# Supplementary Note: Side-Chain Changes in a Helical Minibinder Against a DUF7673 Domain

## The target and its site

The target is a DUF7673 domain-containing protein from Betaproteobacteria; the sequence shown may be one domain of a longer protein.

Target sequence: MDRERTEAHRQLPAIRAAGVEALKRLLAVAQGNSGQCRYVAGFLLGLYNGDRFKVDLTDFRCLDRKIFLDCIAVLAMDYQPEKEVHCYFDDGGKIWEQLARDWNIPDYSLAKTGDQ

The binder is a 71-residue minibinder built from three helices.

Starting binder sequence: SEEEEEGIQVVKILAILVRLMIEDIKSGEMSPEKVKRHKEFVRELLDLMEEEVPDHPELQRQIERLRRMLN

Co-folded model of the target and the binder:
Amino acid sequence: MDRERTEAHRQLPAIRAAGVEALKRLLAVAQGNSGQCRYVAGFLLGLYNGDRFKVDLTDFRCLDRKIFLDCIAVLAMDYQPEKEVHCYFDDGGKIWEQLARDWNIPDYSLAKTGDQ
Amino acid sequence: SEEEEEGIQVVKILAILVRLMIEDIKSGEMSPEKVKRHKEFVRELLDLMEEEVPDHPELQRQIERLRRMLN
């Protein structure tokens, strides 16, 4: 067994637990009205649907350190996730779609919006 | 310092993530376009890691090794 893979597997429970708590904090930030909220919303939407919403890592330069650390925790959790990010919340799909509307985050699938 | 310790933790977490992503990139299971995009993303993560630990030669060497593994 690969030592690096064994170590990563051993850390997965801790990574997931920290990631879930960080995700709850980030959603609250994204639903706020401060200058950072839009960047956090964009990050969360990129995790939700990377084809529709693009993540720009340079946006991390605009975040308070605490929020940045929370983004890192969620990123590590979401690479081999047990659930999609929105599935940790009741009505998560509606919540994430509302984030996209509230912040007018570019949706690269909108050329097809008029189809149905 | 507290900022220094946070940077070290960021690098340690991201190093695990980057190693997993490099393994997946090299698996042959991704389309060429997906490989290209994932390599770009991994390079951005490596740049972030370098910025977090500017005065840690051992971690900087680890980051450079990961960069070479990527290509």
């Amino acid at each position: 067994m690969d030592r690096e893979r064994t170590e990563a597997h051993r850390q997965l429970p801790a990574i997931r637990a920290a990631g879930v708590e960080a995700l709850k904090r980030l959603l609250a930030v994204a639903q706020g009205n401060s200058g950072q909220c839009r960047y956090v919303a964009g990050f969360l939407l990129g995790l939700y649907n990377g084809d529709r919403f693009k993540v720009d890592l340079t946006d991390f330069r605009c975040l308070d350190r605490k929020i940045f650390l929370d983004c890192i925790a969620v990123l590590a959790m979401d690479y081999q996730p047990e659930k999609e990010v929105h599935c940790y919340f009741d009505d998560g799909g509606k919540i994430w779609e509302q984030l996209a509307r509230d912040w007018n985050i570019p949706d690269y699938s909108l050329a097809k919006t008029g189809d149905q | 310092s507290e900022e220094e310790e946070e940077g070290i933790q960021v690098v340690k977490i991201l190093a695990i993530l980057v190693r997993l992503m490099i393994e997946d990139i090299k698996s042959g299971e991704m389309s060429p376009e997906k490989v290209k995009r994932h390599k770009e993303f991994v390079r951005e993560l490596l740049d972030l890691m370098e910025e977090e630990v500017p005065d840690h030669p051992e971690l900087q060497r680890q980051i450079e090794r990961l960069r070479r593994m990527l290509n």

Structures and binding outcomes alike are computed: each verdict rests on how the interface looks in a predicted model, and nothing here is measured.

The site is mostly helical. One stretch runs from target A8 to A18, and another from L57 through Y79, with T6, L63, D64 and Q80 in loops. Much of the surface is nonpolar (L57, F60, F68, L69, I72, L75), with basic residues R61, R65 and K66 among it. Binder helices 1 and 2 make the contacts. In the starting design, binder L14 meets I72, L17 meets L75 and Y79, and F41 meets L57 and L75, while E6 and E52 both form salt bridges with R65.

Each candidate below is compared with the incumbent, the best design so far.

## Y79 and the F60 to F68 segment

The first candidate carries L17M/E52R. In the starting design, L17 lies against target L75 and Y79, while E52 pairs with R65 and rests on F68. L17M/E52R is, by prediction, probably a much better binder, and it becomes the incumbent with both changes carried forward. M17 now contacts A76 and Y79. R52 keeps F68 and forms hydrogen bonds to the backbone of F60 and L63, and E6 gains a salt bridge with K66. The new hydrogen bonds may contribute, but the two changes are not separated.

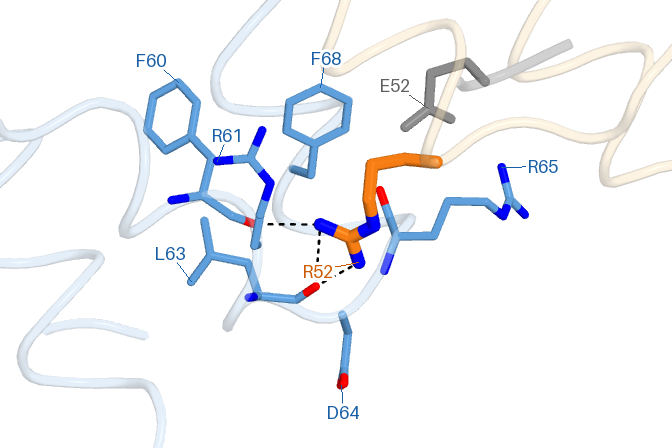
Close-up of E52R, with the old side chain gray, the new one orange and target residues F60, R61, L63, D64, R65 and F68 blue; the old binder is laid onto the new pose. Each close-up shows one of several predicted models, with close polar atoms joined by dashes; the description keeps to bonds found in a majority of the models.

## L69, I72 and the A8 to I15 helix

The next candidate adds V10A/R19E. V10 sits against target L69 and I72, and R19 only grazes E4 and A8. For the V10A/R19E candidate, the predicted binding affinity improves plainly; it becomes the incumbent, and both changes stay. A10 keeps L69 but gives up I72, and E19 just reaches A8. Elsewhere I13 gains A73 and E23 gains a hydrogen bond to H9, while L14 loses I72 and M49 loses F68. Less bulk at position 10 may ease the fit, though the contacts do not prove it.

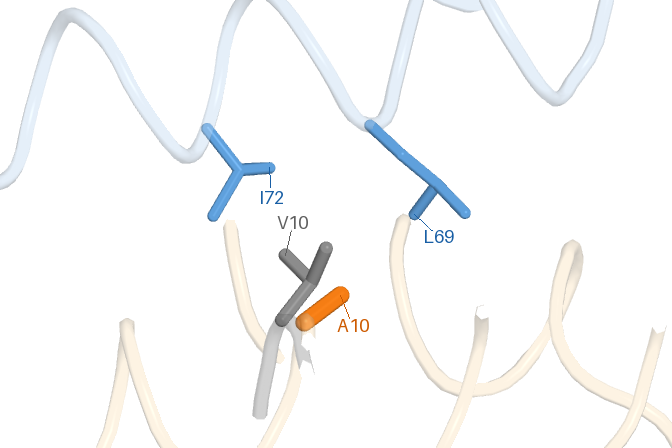
Close-up of V10A beside target residues L69 and I72.

I8A/I16A follows. I8 has no steady contact with the target, whereas I16 rests against A8, Q11 and I15. With I8A/I16A, the modelled hold of the binder on the target loosens, and the incumbent stays. A16 keeps A8 and I15 but loses Q11, and E6 gives up its salt bridge with K66. Trimming two nonpolar side chains may cost favorable burial, but which one matters is unresolved.

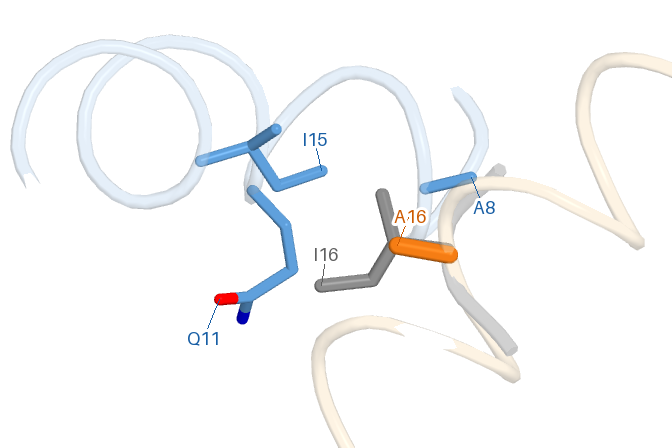
Close-up of I16A beside target residues A8, Q11 and I15.

## The L57 and L75 contacts

G7N/F41M is tried next. G7 makes no steady contact, and F41 lies against target L57 and L75. The G7N/F41M candidate is probably a neutral change, by prediction, so the incumbent is kept. N7 lightly meets R65 and F68, while M41 has no steady contact. E6 trades its salt bridges for contacts with R65 and L69, and Q9 reaches L69. These gains may offset the losses.

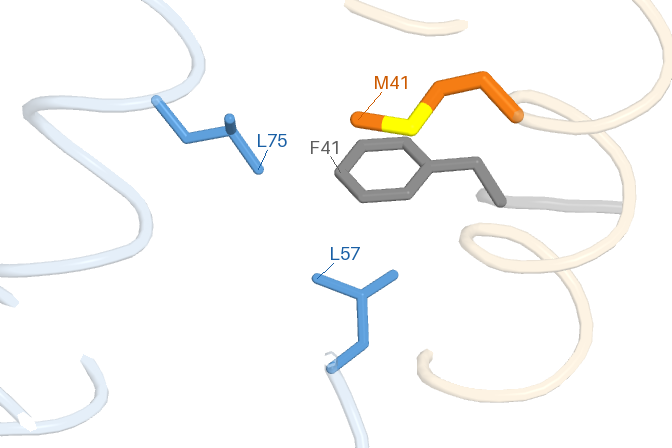
Close-up of F41M beside target residues L57 and L75.

E5R/D47Q alters two binder residues without steady target contacts. For E5R/D47Q, the predicted affinity holds about steady, and the incumbent remains. Neither R5 nor Q47 finds a steady partner. Elsewhere, M49 gains F68, while E2 loses its salt bridge with K66 and I13 loses A73. The small effect probably reflects how little either position meets the target.

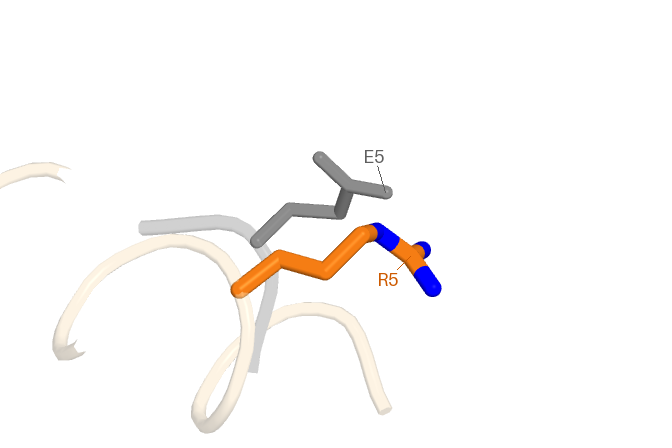
Close-up of E5R, with no target residue close enough to be drawn.

## I15, A73 and Y79

I13L/E29Q comes next. I13 rests against target I15 and A73; E29, in a loop, touches nothing steadily. With I13L/E29Q, the computed hold on the target is about unchanged, and the incumbent stays. L13 keeps both contacts and adds A18, while Q29 remains without a partner. Leucine and isoleucine are similar in size and equally nonpolar, which likely explains the tolerance.

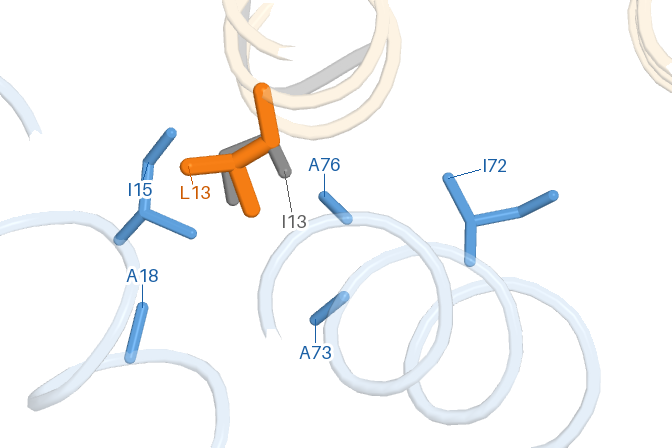
Close-up of I13L beside target residues I15, A18, I72, A73 and A76.

L20W/F41M changes one residue on each contacting helix. L20 meets target A8, H9, L12 and Y79, and F41 meets L57 and L75. L20W/F41M is probably close to neutral, by prediction, and the incumbent is retained. W20 loses H9 but gains I15 and Q80, while M41 keeps only L57. Tryptophan's large aromatic surface may make up for contact lost elsewhere.

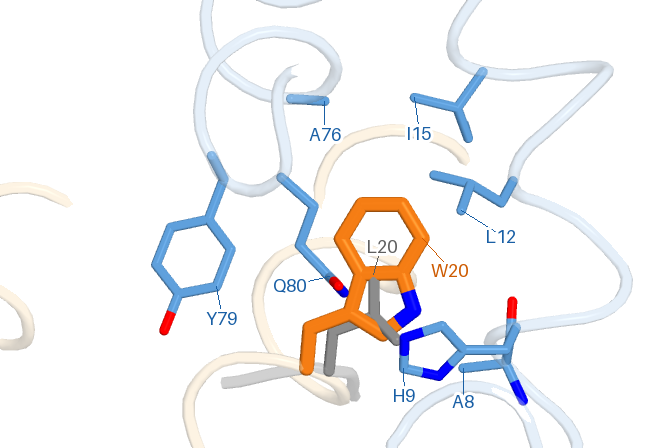
Close-up of L20W beside target residues A8, H9, L12, I15, A76, Y79 and Q80.

In M21A/E58A, M21 starts against target Y79, and E58, on helix 3, has no steady contact. For M21A/E58A, the predicted affinity declines sharply, so the incumbent stands. A21 still meets Y79, but with a much smaller side chain, which may weaken that contact. The contacts alone do not account for so large a drop, and the pair is not separated.

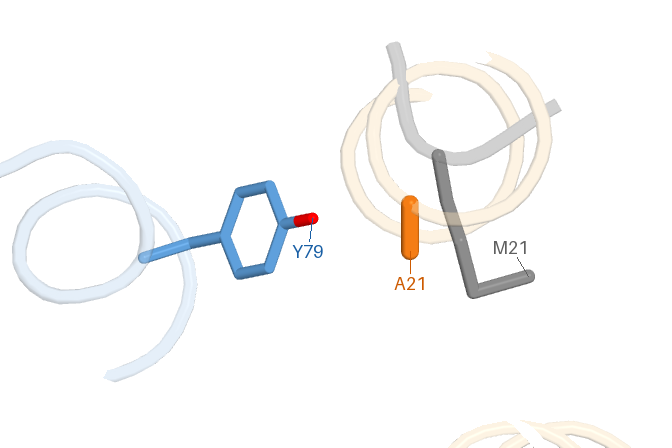
Close-up of M21A beside target residue Y79.

I13K/M17N places two polar side chains on helix 1, where I13 meets target I15 and A73, and M17 meets A76 and Y79. With I13K/M17N, the modelled hold on the target loosens greatly, and the incumbent stays. The prediction does not settle on a reliable placement, so no new contacts can be read. Putting a charge and an amide against a largely nonpolar surface is a plausible cause.

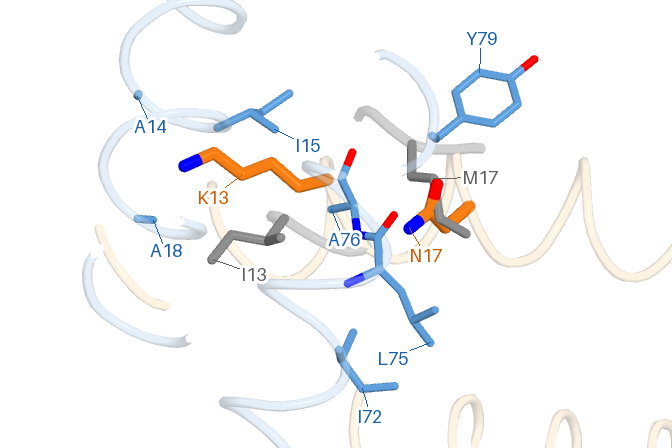
Close-up of I13K and M17N beside target residues A14, I15, A18, I72, L75, A76 and Y79.

## The L63 loop and the A8 to Y79 surface

V35A/R52E returns position 52 to glutamate. V35 lacks steady target contact; R52 rests on F68 and hydrogen-bonds to the backbone of F60 and L63. V35A/R52E is probably a much worse binder, by prediction, and the incumbent is kept. The binder has no dependable modelled position, so contacts are unavailable. Loss of arginine's hydrogen bonds may contribute; charge alone is a poor guide, since glutamate here pairs with R65 in the starting design.

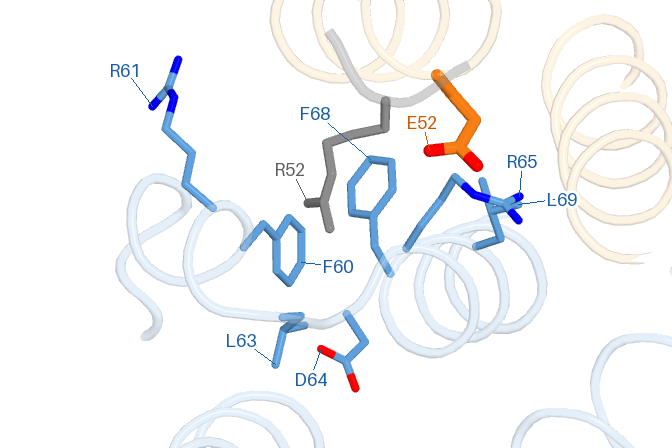
Close-up of R52E, laid onto the earlier design's pose, beside target residues F60, R61, L63, D64, R65, F68 and L69.

G7N/L20W pairs two changes already seen in other company. G7 has no steady contact, and L20 meets target A8, H9, L12 and Y79. For G7N/L20W, the predicted affinity holds about steady, leaving the incumbent in place. N7 grazes R65 and F68. W20 hydrogen-bonds to the backbone of A8 and touches A8, L12, I15, Y79 and Q80, but E2 and E6 lose their salt bridges with K66. The broad tryptophan contact may balance those losses.

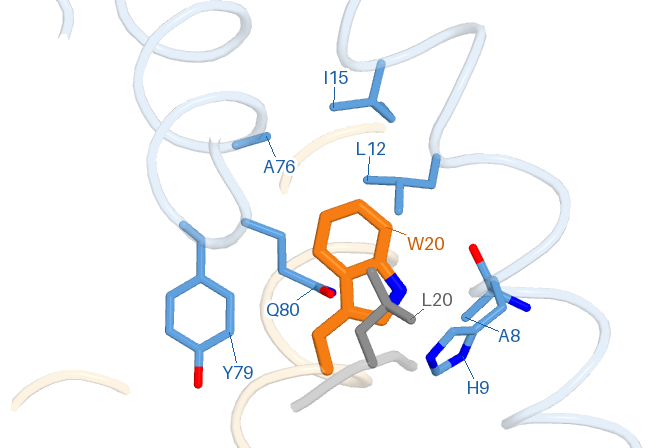
Close-up of L20W in the G7N/L20W candidate, beside target residues A8, H9, L12, I15, A76, Y79 and Q80.

## The R65 and K66 patch

E6D/I13V shortens two side chains. E6 forms salt bridges with target R65 and K66; I13 meets I15 and A73. With E6D/I13V, the computed hold on the target loosens greatly, and the incumbent stays. D6 touches R65 and L69 without a salt bridge, and V13 meets only I72. F41 and L45 both lose L75. Shorter reach at both positions may contribute, but G7N/F41M also loses the E6 salt bridges at little cost, so their loss alone does not explain the result.

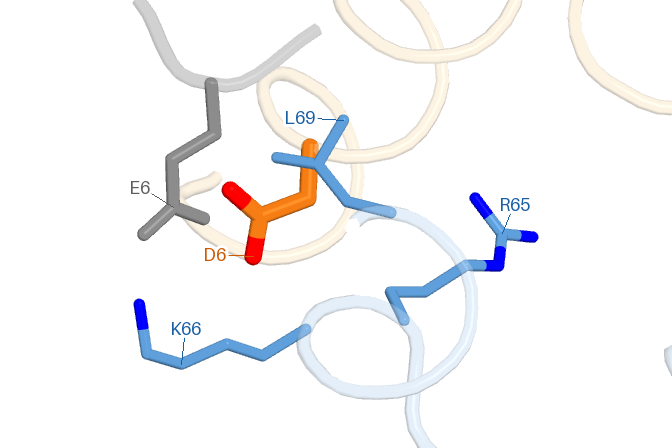
Close-up of E6D beside target residues R65, K66 and L69.

E6A/I16M starts from the same E6 salt bridges and from I16 against target A8, Q11 and I15. E6A/I16M is probably a worse binder, by prediction, so the incumbent remains. A6 only brushes L69, and M16 keeps Q11 and I15 but loses A8. Elsewhere, the backbone of R52 gains a hydrogen bond to R65. Alanine cannot replace glutamate's charge, though the methionine may share the blame.

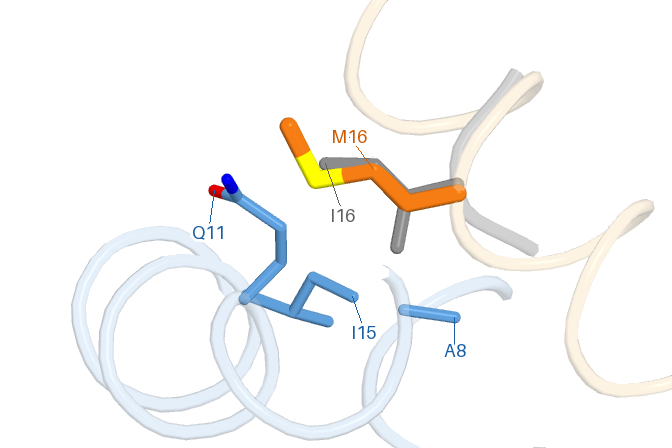
Close-up of I16M beside target residues A8, Q11 and I15.

E2F/E19L removes two negative charges. E2 forms a salt bridge with target K66, and E19 grazes A8. For E2F/E19L, the predicted affinity falls sharply, and the incumbent is retained. F2 finds no steady contact, while L19 rests against E4. E6 loses its salt bridges but hydrogen-bonds to the backbone of K66. Lost charge attraction to the basic patch may play a part, though the contacts do not explain the size of the fall.

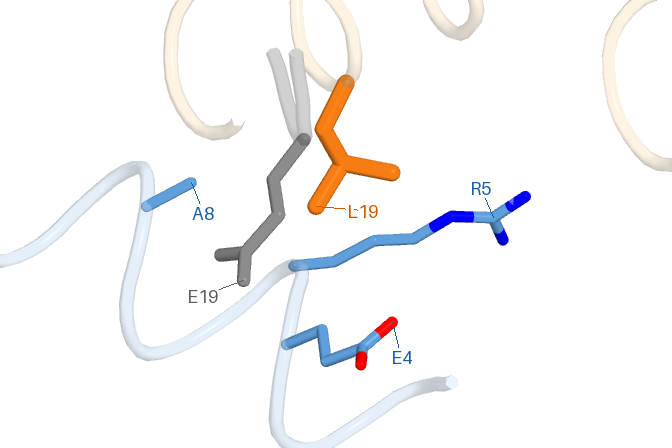
Close-up of E19L beside target residues E4, R5 and A8.

## T6, H9 and the two helix faces

A10I/E23R changes A10, which rests on target L69, and E23, which hydrogen-bonds to T6 and H9. With A10I/E23R, the modelled hold on the target loosens greatly, so the incumbent stays. No trustworthy pose emerges to show new contacts. Added bulk at position 10 may be unwelcome, but reversing the charge at position 23 could matter as much.

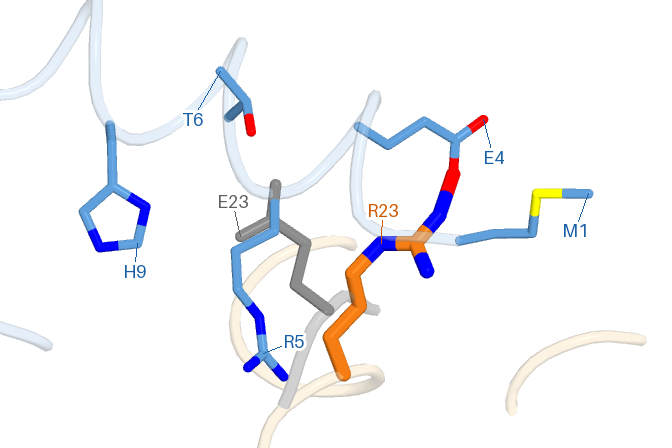
Close-up of E23R beside target residues M1, E4, R5, T6 and H9.

M17E/R52Y changes M17, which meets target A76 and Y79, and R52, with its F68 contact and hydrogen bonds to the backbone of F60 and L63. M17E/R52Y is probably a much worse binder, by prediction, and the incumbent is kept. Again the model offers no reliable placement. A negative charge against the nonpolar surface near M17 is one likely problem; the effect of tyrosine is not isolated.

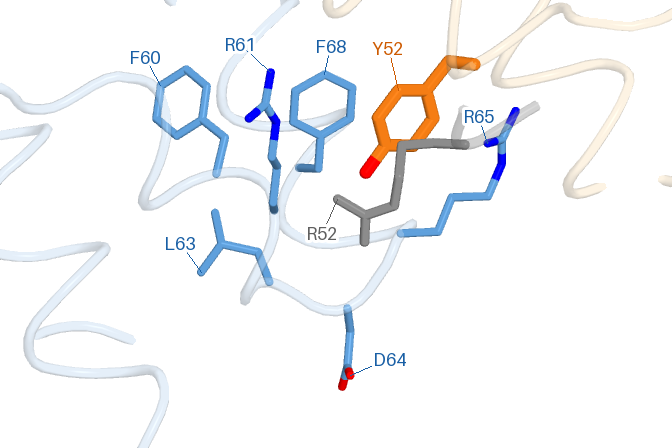
Close-up of R52Y beside target residues F60, R61, L63, D64, R65 and F68.

I13L/I16A combines changes at two neighboring contacts: I13 meets target I15 and A73, and I16 meets A8, Q11 and I15. For I13L/I16A, the predicted affinity holds about steady, and the incumbent stays. L13 adds A18 to its contacts, A16 keeps only I15, and L20 loses L12. Leucine's added contact may offset the smaller alanine.

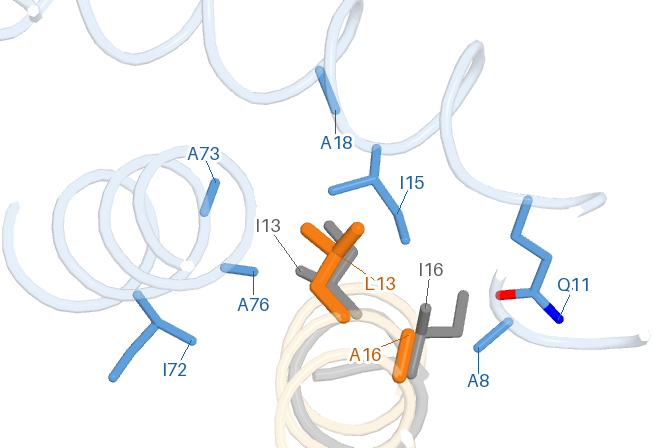
Close-up of I13L and I16A beside target residues A8, Q11, I15, A18, I72, A73 and A76.

## The resulting design

The best design is the V10A/R19E candidate, which also carries L17M/E52R. It is predicted to bind far better than the starting design.

Final binder sequence: SEEEEEGIQAVKILAIMVELMIEDIKSGEMSPEKVKRHKEFVRELLDLMEERVPDHPELQRQIERLRRMLN

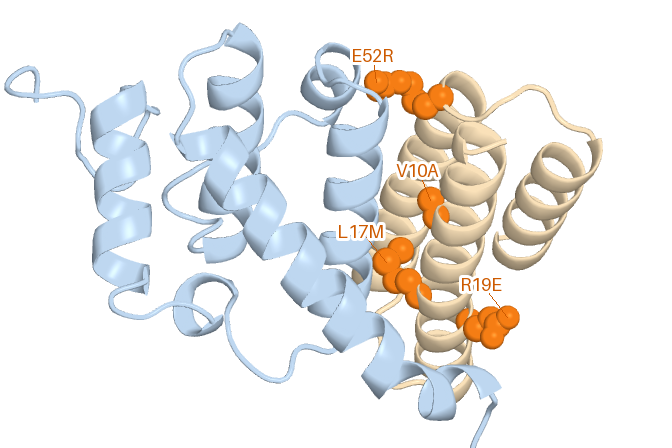
The whole final complex, with the target pale blue, the binder pale orange and the side chains that differ from the start shown as orange spheres.

## What this target wants from a binder

The predictions favor a nonpolar face on helix 1. Position 13 accepts isoleucine or leucine, while lysine and valine appear only in much weaker candidates. Position 17 favors methionine over leucine, asparagine or glutamate, always with a second change present. Position 20 takes leucine or tryptophan about equally. Methionine at 21 seems worth keeping against Y79, since its partner change, E58A, lies away from the target. At position 16, isoleucine is the safe choice: alanine is weaker in one pairing and neutral in another, and methionine is weaker in its only test.

Small size appears to suit position 10, where alanine accompanies a gain and isoleucine a large loss. Position 52 favors arginine, which can reach the backbone of F60 and L63; glutamate and tyrosine both coincide with large losses or a weaker start. None of these effects is fully isolated.

Facing R65 and K66, glutamate at positions 2 and 6 is the favored choice, although individual salt bridges can disappear without much predicted cost. Glutamate at 23 suits T6 and H9, with the same caution about paired changes. On helix 2, phenylalanine at 41 can give way to methionine, and positions 5, 7, 29 and 47 look tolerant of the changes tried.

The main things to avoid are charged or strongly polar side chains against the I15, A73, A76 and Y79 surface, added bulk beside L69, and the loss of arginine near the L63 loop.